# Mutational analysis of a nanobody against a DUF2283 protein

The target is a DUF2283 domain-containing protein from Actinomycetota.

Target sequence: MSLRAGPYTFNHVTYDGPSDVLYAAIASPGAAAERRPTPEAHVLRFDSRGRFAGIILVSPREQLEREGGVFISLPDGSRARVQGFDRLLGDTNEY

Starting nanobody, numbered sequentially rather than by an antibody scheme: QVQLQESGGGLVQPGGSLRLSCAASGTDDPYNPMGWYRQAPGKERELVASISNDDDTDYAESVEGRFTISRDNVKNTLYLQMNSLKPEDTAMYYCRDLQTLSWGQGTQVTVSS

Computed backbone of the complex, before any changes:
């Protein structure tokens, strides 16, 4: 159960279906010290040392349906497709 | 503080090969996602190859099949093997730690007859 965007693999993923919010972290879940919004209305999370730690996808199911994919601007400003969200939805609810 | 030092650049003829190295020091985690970028004169810096925190690799379409990113976790060194070099590959090449967002100082690669 992981997601990938660009060079980042998020090994700790939690999806709240009712709110349509996905939390993904590179390492173990933990308190982030800083959050930065993205143009796609998602969130980048950084730890207390300023290291990129994870993402929060806001309404990724809605974006997938509307745009055909889930996209996020990474810390370097590049836009990436989030890979693996479709598979996560398929595992939880297909019908 | 992560510090990155690139080496291995140089002048090479088309069709030749080079191997770039990036020595990393001051890192807490030898498995941080890393990338090689390049900047040609008059162009923006672009991602050429990356290696994820799970060792998955990805490449720009223009170099796929010719370039190989790898690393040695014992030496904390990132590599870029560049084969079948073309004049279009001429650029300053930079390594980057993608979790700390630190840059190296760059190494020049020039592919010319």
């Amino acid at each position: 159960m992981s997601l990938r965007a660009g060079p980042y693999t998020f090994n700790h993923v939690t999806y709240d279906g009712p709110s349509d919010v996905l939390y993904a972290a590179i390492a173990s879940p933990g308190a982030a010290a800083e959050r930065r919004p993205t143009p796609e209305a998602h969130v980048l999370r950084f730890d207390s040392r300023g290291r990129f730690a994870g993402i929060i996808l806001v309404s990724p199911r809605e974006q997938l349906e509307r745009e055909g994919g889930v996209f996020i601007s990474l810390p370097d400003g590049s836009r990436a497709r989030v890979q693996g969200f479709d598979r996560l939805l398929g595992d939880t609810n297909e019908y | 503080q992560v510090q990155l030092q690139e080496s291995g650049g140089g002048l090479v003829q088309p069709g030749g090969s080079l191997r770039l190295s990036c020595a990393a020091s001051g890192t807490d985690d030898p498995y941080n996602p890393m990338g090689w970028y390049r900047q040609a004169p008059g162009k923006e810096r672009e991602l050429v190859a990356s290696i994820s925190n799970d060792d998955d690799t990805d490449y720009a379409e223009s170099v796929e099949g010719r370039f190989t990113i790898s690393r040695d976790n014992v030496k904390n060194t990132l590599y870029l093997q560049m084969n079948s070099l073309k004049p279009e590959d001429t650029a300053m090449y930079y390594c980057r730690d993608l979790q700390t967002l630190s840059w190296g100082q760059g190494t020049q690669v020039t592919v010319s007859s």

All structures and changes in binding are computed predictions, and none has been checked by experiment.

## 1. Ser52Gly, Asn53Tyr, Asp54Ala

Predicted affinity falls when the nanobody's CDR2 loop takes Ser52Gly, Asn53Tyr and Asp54Ala. Originally, Asn53 hydrogen-bonds to the backbone of target Thr9 and rests against target Ile26, Asp54 hydrogen-bonds to target Asn11, and Ser52 only grazes the surface. The mutant cannot be placed reliably, so the loss of these bonds is only a possible cause. The starting design remains the incumbent.

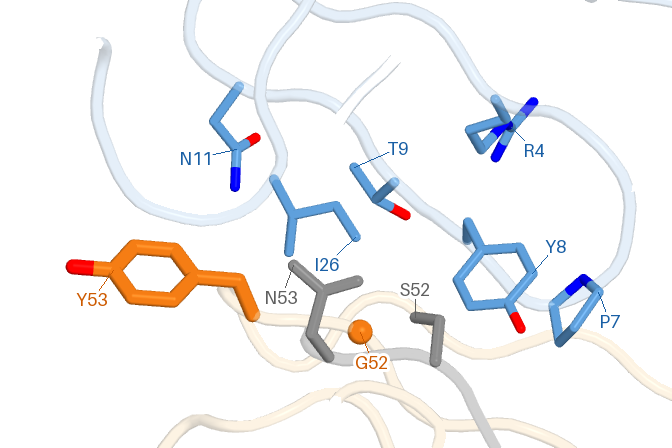
Asn53Tyr and Ser52Gly near target Thr9, Asn11 and Ile26, with old side chains gray, new ones orange and target residues blue. The close-ups each come from a single predicted structure, whose polar contacts are dashed; the text follows the consensus of the predictions, so the two can differ.

## 2. Gln99Leu

Gln99Leu, in CDR3, scores above the incumbent and replaces it. The backbone-to-backbone hydrogen bond with target Phe52 survives, while glutamine's additional bond to that backbone gives way to leucine contacts with target Tyr8 and Phe52. A nonpolar side chain beside these aromatic residues appears to be worth more than the lost bond.

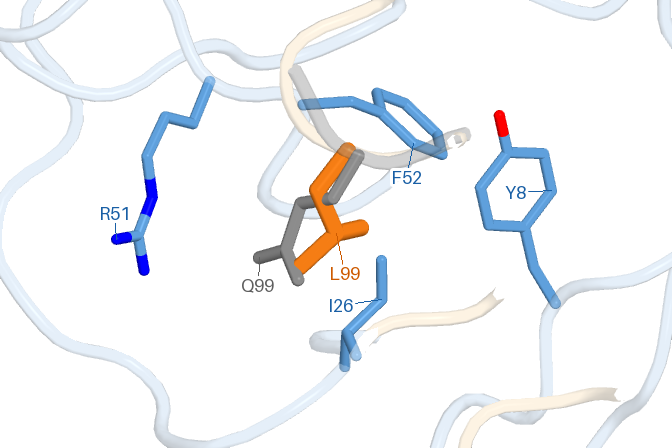
Gln99Leu beside target Tyr8, Ile26 and Phe52.

## 3. Ser50Arg, Asp54Tyr, Leu101Thr

The mutant with Ser50Arg, Asp54Tyr and Leu101Thr ranks far worse and is dropped. In the incumbent, Ser50 skims target Pro7, Asp54 meets target Thr9 and Asn11, and Leu101 lies against target Pro75. No dependable complex is predicted, but crowding in CDR2 or reduced nonpolar contact in CDR3 could contribute.

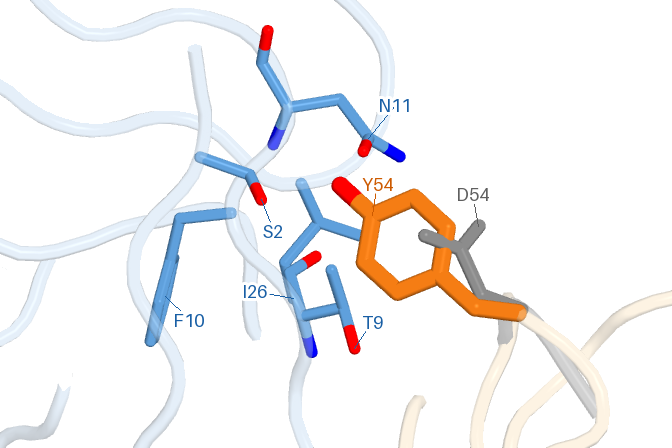
Asp54Tyr overlaid on the earlier design's pose, near target Thr9, Phe10 and Asn11.

## 4. Arg96Lys, Leu98Val

With Arg96Lys and Leu98Val, predicted affinity falls sharply, and the incumbent stands. Arg96 hardly reaches target Asp76, whereas Leu98 sits against target Pro7 and Tyr8 and bonds to the latter through its own backbone. The shorter valine may cover this patch poorly, although the mutant's placement is uncertain and neither mutation is isolated.

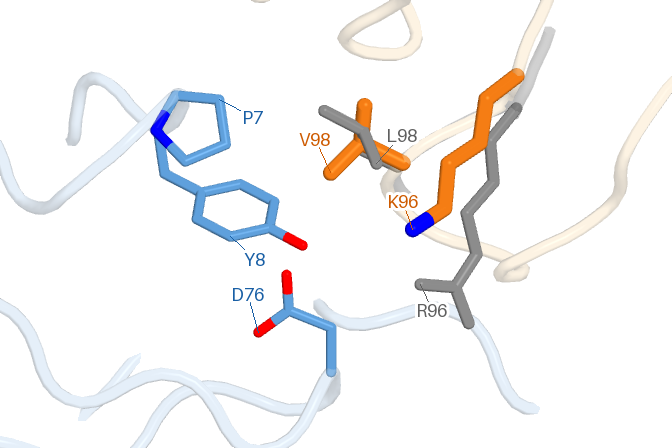
Leu98Val and Arg96Lys with target Pro7, Tyr8 and Asp76.

## 5. Asp56Asn, Asp58Tyr, Leu99Glu

Combining Asp56Asn, Asp58Tyr and Leu99Glu gives a mutant that scores far below the incumbent. It lacks the charge with which Asp56 forms a salt bridge to target Arg4, a residue that binder Asp58 merely brushes. It also puts a carboxylate, which is costly to bury, where Leu99 meets target Tyr8 and Phe52. Either could matter, but there is no trustworthy structure to consult.

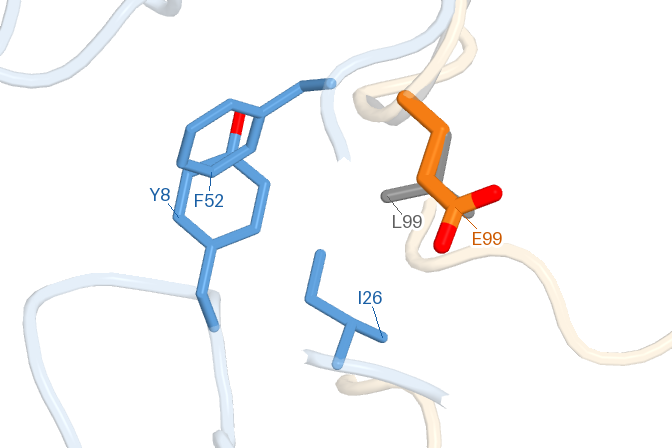
Leu99Glu among target Tyr8, Ile26 and Phe52.

## 6. Ser50Ala, Leu99His

Ser50Ala with Leu99His ranks far worse and is discarded. Ser50 has only marginal contact with target Pro7, so the more polar histidine, replacing leucine beside target Tyr8 and Phe52, is a natural suspect. The binding mode is unresolved, however, and the alanine cannot be excluded.

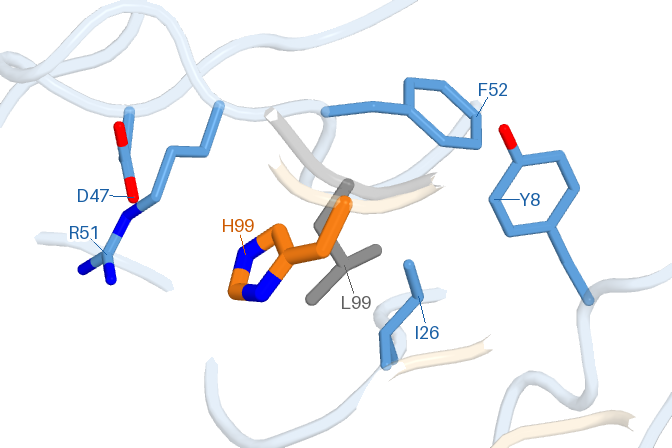
Leu99His near target Tyr8, Arg51 and Phe52.

## 7. Asp56Ile, Leu98Phe

Predicted affinity rises with Asp56Ile and Leu98Phe, and both are carried forward. Ile56 gives up the salt bridge but still leans on target Arg4, whose long side chain offers nonpolar surface. Phe98 keeps leucine's contacts with target Pro7 and Tyr8, including the backbone hydrogen bond. Aromatic rings often pair well with proline and tyrosine, though the gain could come from either mutation.

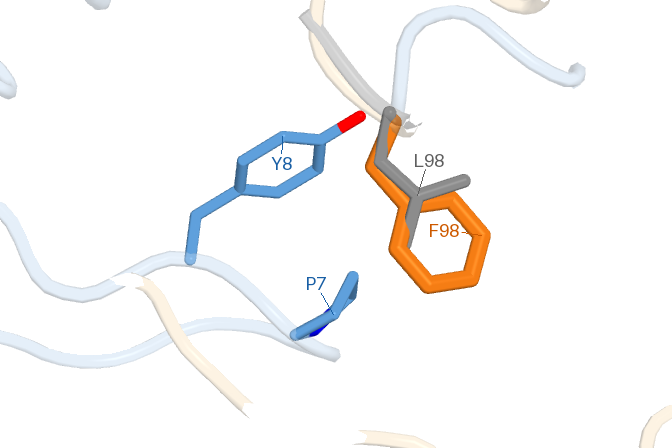
Leu98Phe beside target Pro7 and Tyr8.

## 8. Leu99Phe

Leu99Phe scores below the incumbent, so leucine stays. Leu99 contacts target Tyr8 and pairs with the backbone of target Phe52, whereas Phe99 loses both interactions and meets target Ile26 instead. The ring may be too bulky to preserve the backbone pairing, which suggests that shape matters here as well as hydrophobicity.

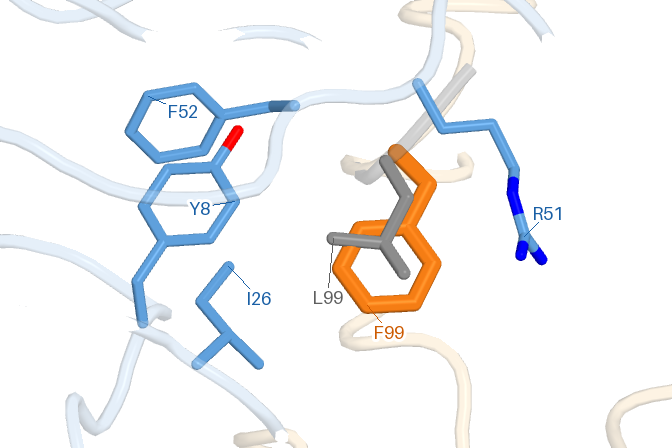
Leu99Phe with target Tyr8, Ile26 and Phe52.

## 9. Asp28Gln, Ile56Pro, Leu99Gln

Predicted affinity falls steeply with Asp28Gln, Ile56Pro and Leu99Gln, and none is kept. In CDR1, Gln28 loses the salt bridge to target Arg49, while in CDR2 Pro56 scarcely reaches target Arg4. Gln99 still bonds to the backbone of target Phe52, but without the backbone-to-backbone pairing, and shifts from target Tyr8 to Arg51, which binder Thr100 no longer contacts. New hydrogen bonds from binder Ser52 to the backbones of target Pro7 and Thr9 apparently do not compensate.

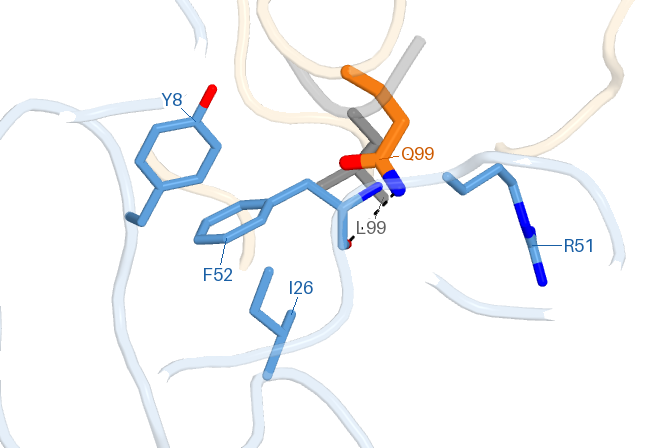
Leu99Gln near target Tyr8, Arg51 and Phe52.

## 10. Asp28Tyr, Ser50Thr, Leu101Ile

Asp28Tyr, Ser50Thr and Leu101Ile together rank far worse than the incumbent. Tyrosine cannot reproduce the salt bridge from Asp28 to target Arg49, and the other mutations put beta-branched side chains at positions near target Pro7 and Pro75. Without a credible model of the complex, these effects remain conjectural.

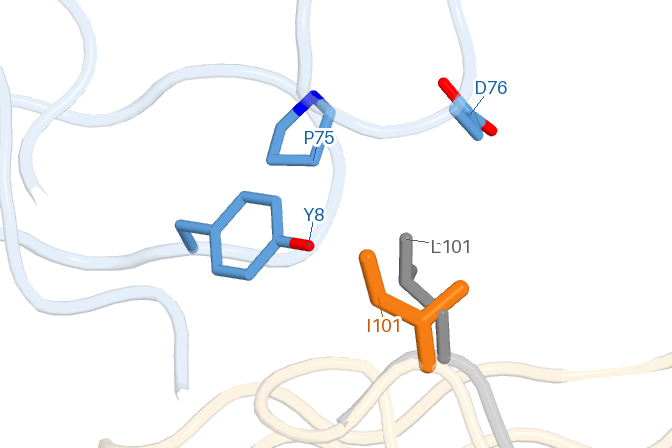
Leu101Ile beside target Tyr8, Pro75 and Asp76.

## 11. Tyr31Asn, Asp55Gly, Phe98Tyr

The mutant carrying Tyr31Asn, Asp55Gly and Phe98Tyr ranks better and becomes the incumbent. Binder positions 31 and 55 make no persistent target contact before or after, and Tyr98 engages target Pro7 and Tyr8 just as phenylalanine does. The contacts do not explain the gain.

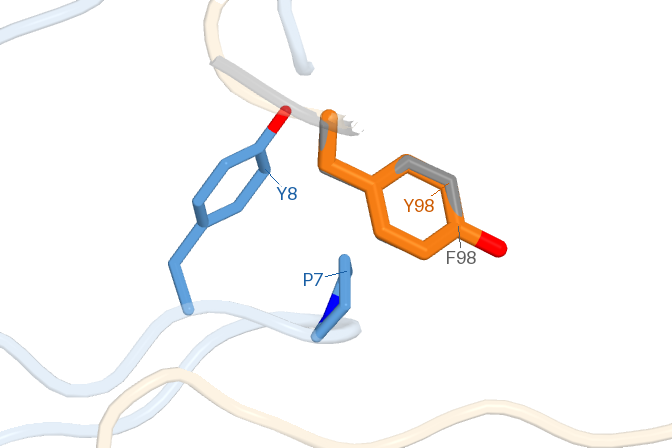
Phe98Tyr with target Pro7 and Tyr8.

## 12. Asn53Ile, Tyr98Ala

Asn53Ile with Tyr98Ala scores far below the incumbent, which is retained. Isoleucine lacks the amide with which Asn53 can bond to the backbone of target Thr9, and alanine removes the ring covering target Pro7 and Tyr8. Both losses are plausible causes, although the mutant has no well-defined bound position.

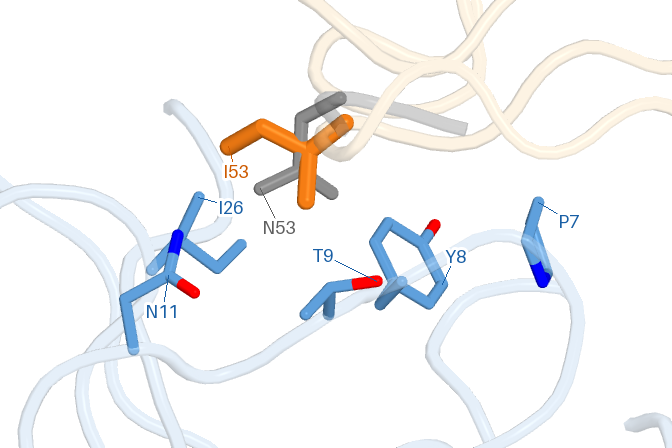
Asn53Ile superimposed on the earlier design's pose, near target Thr9 and Ile26.

## 13. Asp29Phe, Asn32Pro, Tyr98Phe

With Asp29Phe, Asn32Pro and Tyr98Phe, predicted affinity rises, giving a new incumbent. Phe29 reaches target Ala27, whereas aspartate had no stable partner. Position 32 still makes no lasting contact, Phe98 retains target Pro7 and Tyr8, and a salt bridge from binder Arg96 to target Asp76 is lost. The added nonpolar contact or a proline-stiffened CDR1 may help, but no mutation is tested alone.

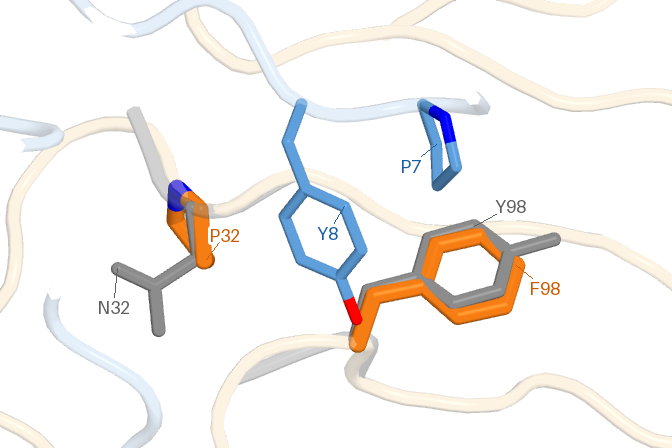
Tyr98Phe and Asn32Pro with target Pro7 and Tyr8.

## 14. Phe29Tyr, Pro33Leu, Ser52Leu

The combination of Phe29Tyr, Pro33Leu and Ser52Leu ranks far worse and is set aside. In the incumbent, Phe29 meets target Ala27, Pro33 fits against target Pro7 and Tyr8, and Ser52 lightly touches target Pro7 and Thr9. Two leucines might crowd this stretch, but the mutant's placement is too uncertain to tell.

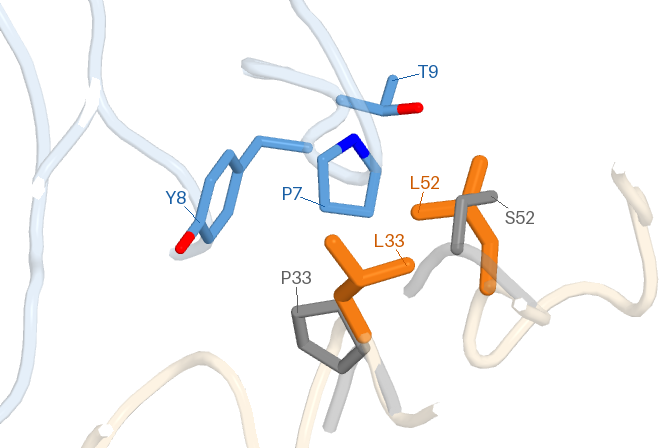
Pro33Leu and Ser52Leu overlaid on the earlier design's pose, beside target Pro7, Tyr8 and Thr9.

## 15. Asn53Ser

Predicted affinity falls greatly with Asn53Ser alone, so asparagine stays. Asn53 bonds to the backbone of target Thr9 while nestling against that residue and target Ile26. Serine is also polar but may be too short to do both. No reliable complex confirms this reason, yet the single mutation isolates the position's importance.

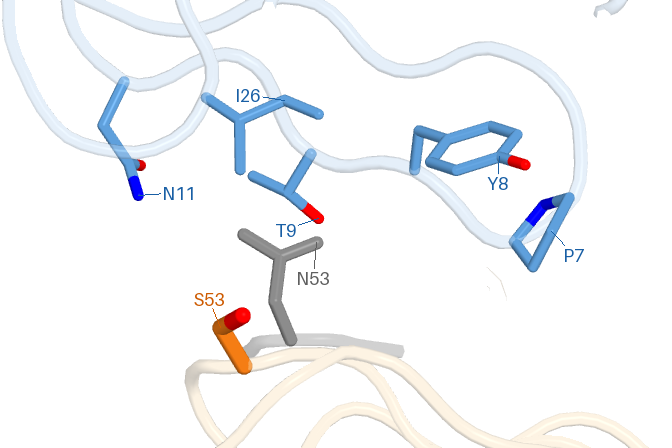
Asn53Ser near target Thr9, Asn11 and Ile26.

## 16. Asp54Ala, Ile56Val, Phe98Trp

A mutant with Asp54Ala, Ile56Val and Phe98Trp scores far below the incumbent. Ala54 still touches target Thr9, Trp98 preserves the interactions with target Pro7 and Tyr8, and binder Phe29 gains contact with target Ile26. The shorter Val56 loses target Arg4, which may contribute, though the contacts do not clearly account for so large a drop.

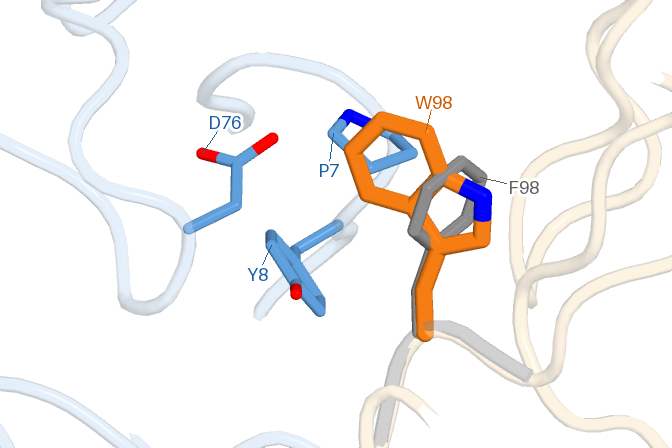
Phe98Trp beside target Pro7, Tyr8 and Asp76.

## 17. Phe29Trp, Asn53Arg, Phe98Trp

Phe29Trp, Asn53Arg and Phe98Trp jointly rank far worse, leaving the incumbent in place. They enlarge the side chains that meet target Ala27, Thr9 and Tyr8, respectively, and no convincing bound arrangement emerges. Given mutant 15, losing Asn53 might suffice, although the tryptophans could also interfere.

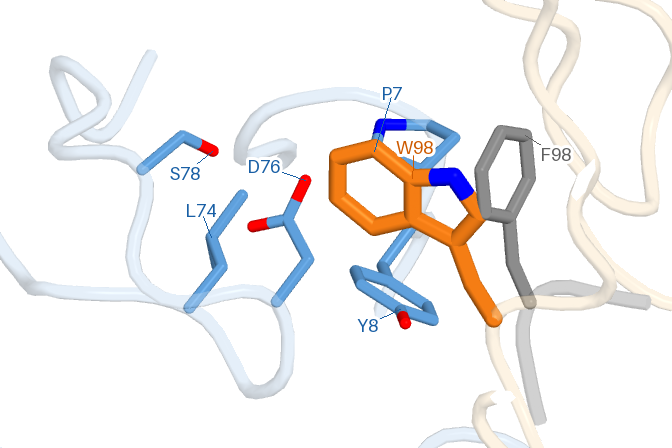
Phe98Trp with target Pro7, Tyr8, Leu74 and Asp76.

## Final design and target preferences

The best design is mutant 13, which ranks far better than the start and has a confidently predicted interface. It carries Asp29Phe, Tyr31Asn, Asn32Pro, Asp55Gly, Asp56Ile, Leu98Phe and Gln99Leu.

Final sequence: QVQLQESGGGLVQPGGSLRLSCAASGTDFPNPPMGWYRQAPGKERELVASISNDGITDYAESVEGRFTISRDNVKNTLYLQMNSLKPEDTAMYYCRDFLTLSWGQGTQVTVSS

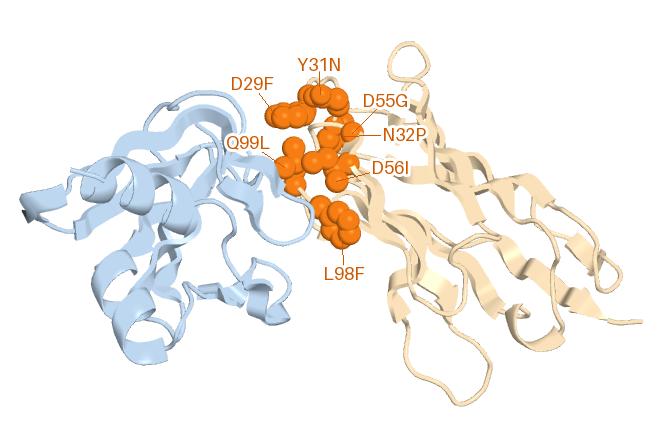
The final complex, with the target pale blue, the binder pale orange and side chains that differ from the start as orange spheres.

The predictions favor a binder that covers target Pro7 and Tyr8 with nonpolar side chains and hydrogen-bonds to the target backbone at Thr9 and Phe52. Single mutations give the clearest guidance: asparagine over serine at binder position 53, and leucine over glutamine or phenylalanine at 99. Combined mutations support phenylalanine or tyrosine at 98, sharing the Pro7–Tyr8 patch with binder Pro33.

Around this core, the favored design pairs acidic Asp28 with target Arg49 and Arg51. It sets hydrophobic Phe29 against target Ala27, Ile56 against target Arg4, and Leu101 against target Pro75 and Asp76. Binder Asp54 and Thr100 add contacts with target Thr9 and Arg51, respectively.

The predictions argue most directly against replacing binder Asn53 or Leu99. More tentatively, because the mutations come in groups, they disfavor neutralizing Asp28, enlarging Pro33, Ser50 or Ser52, beta-branching at 101, and alanine, valine or tryptophan at 98.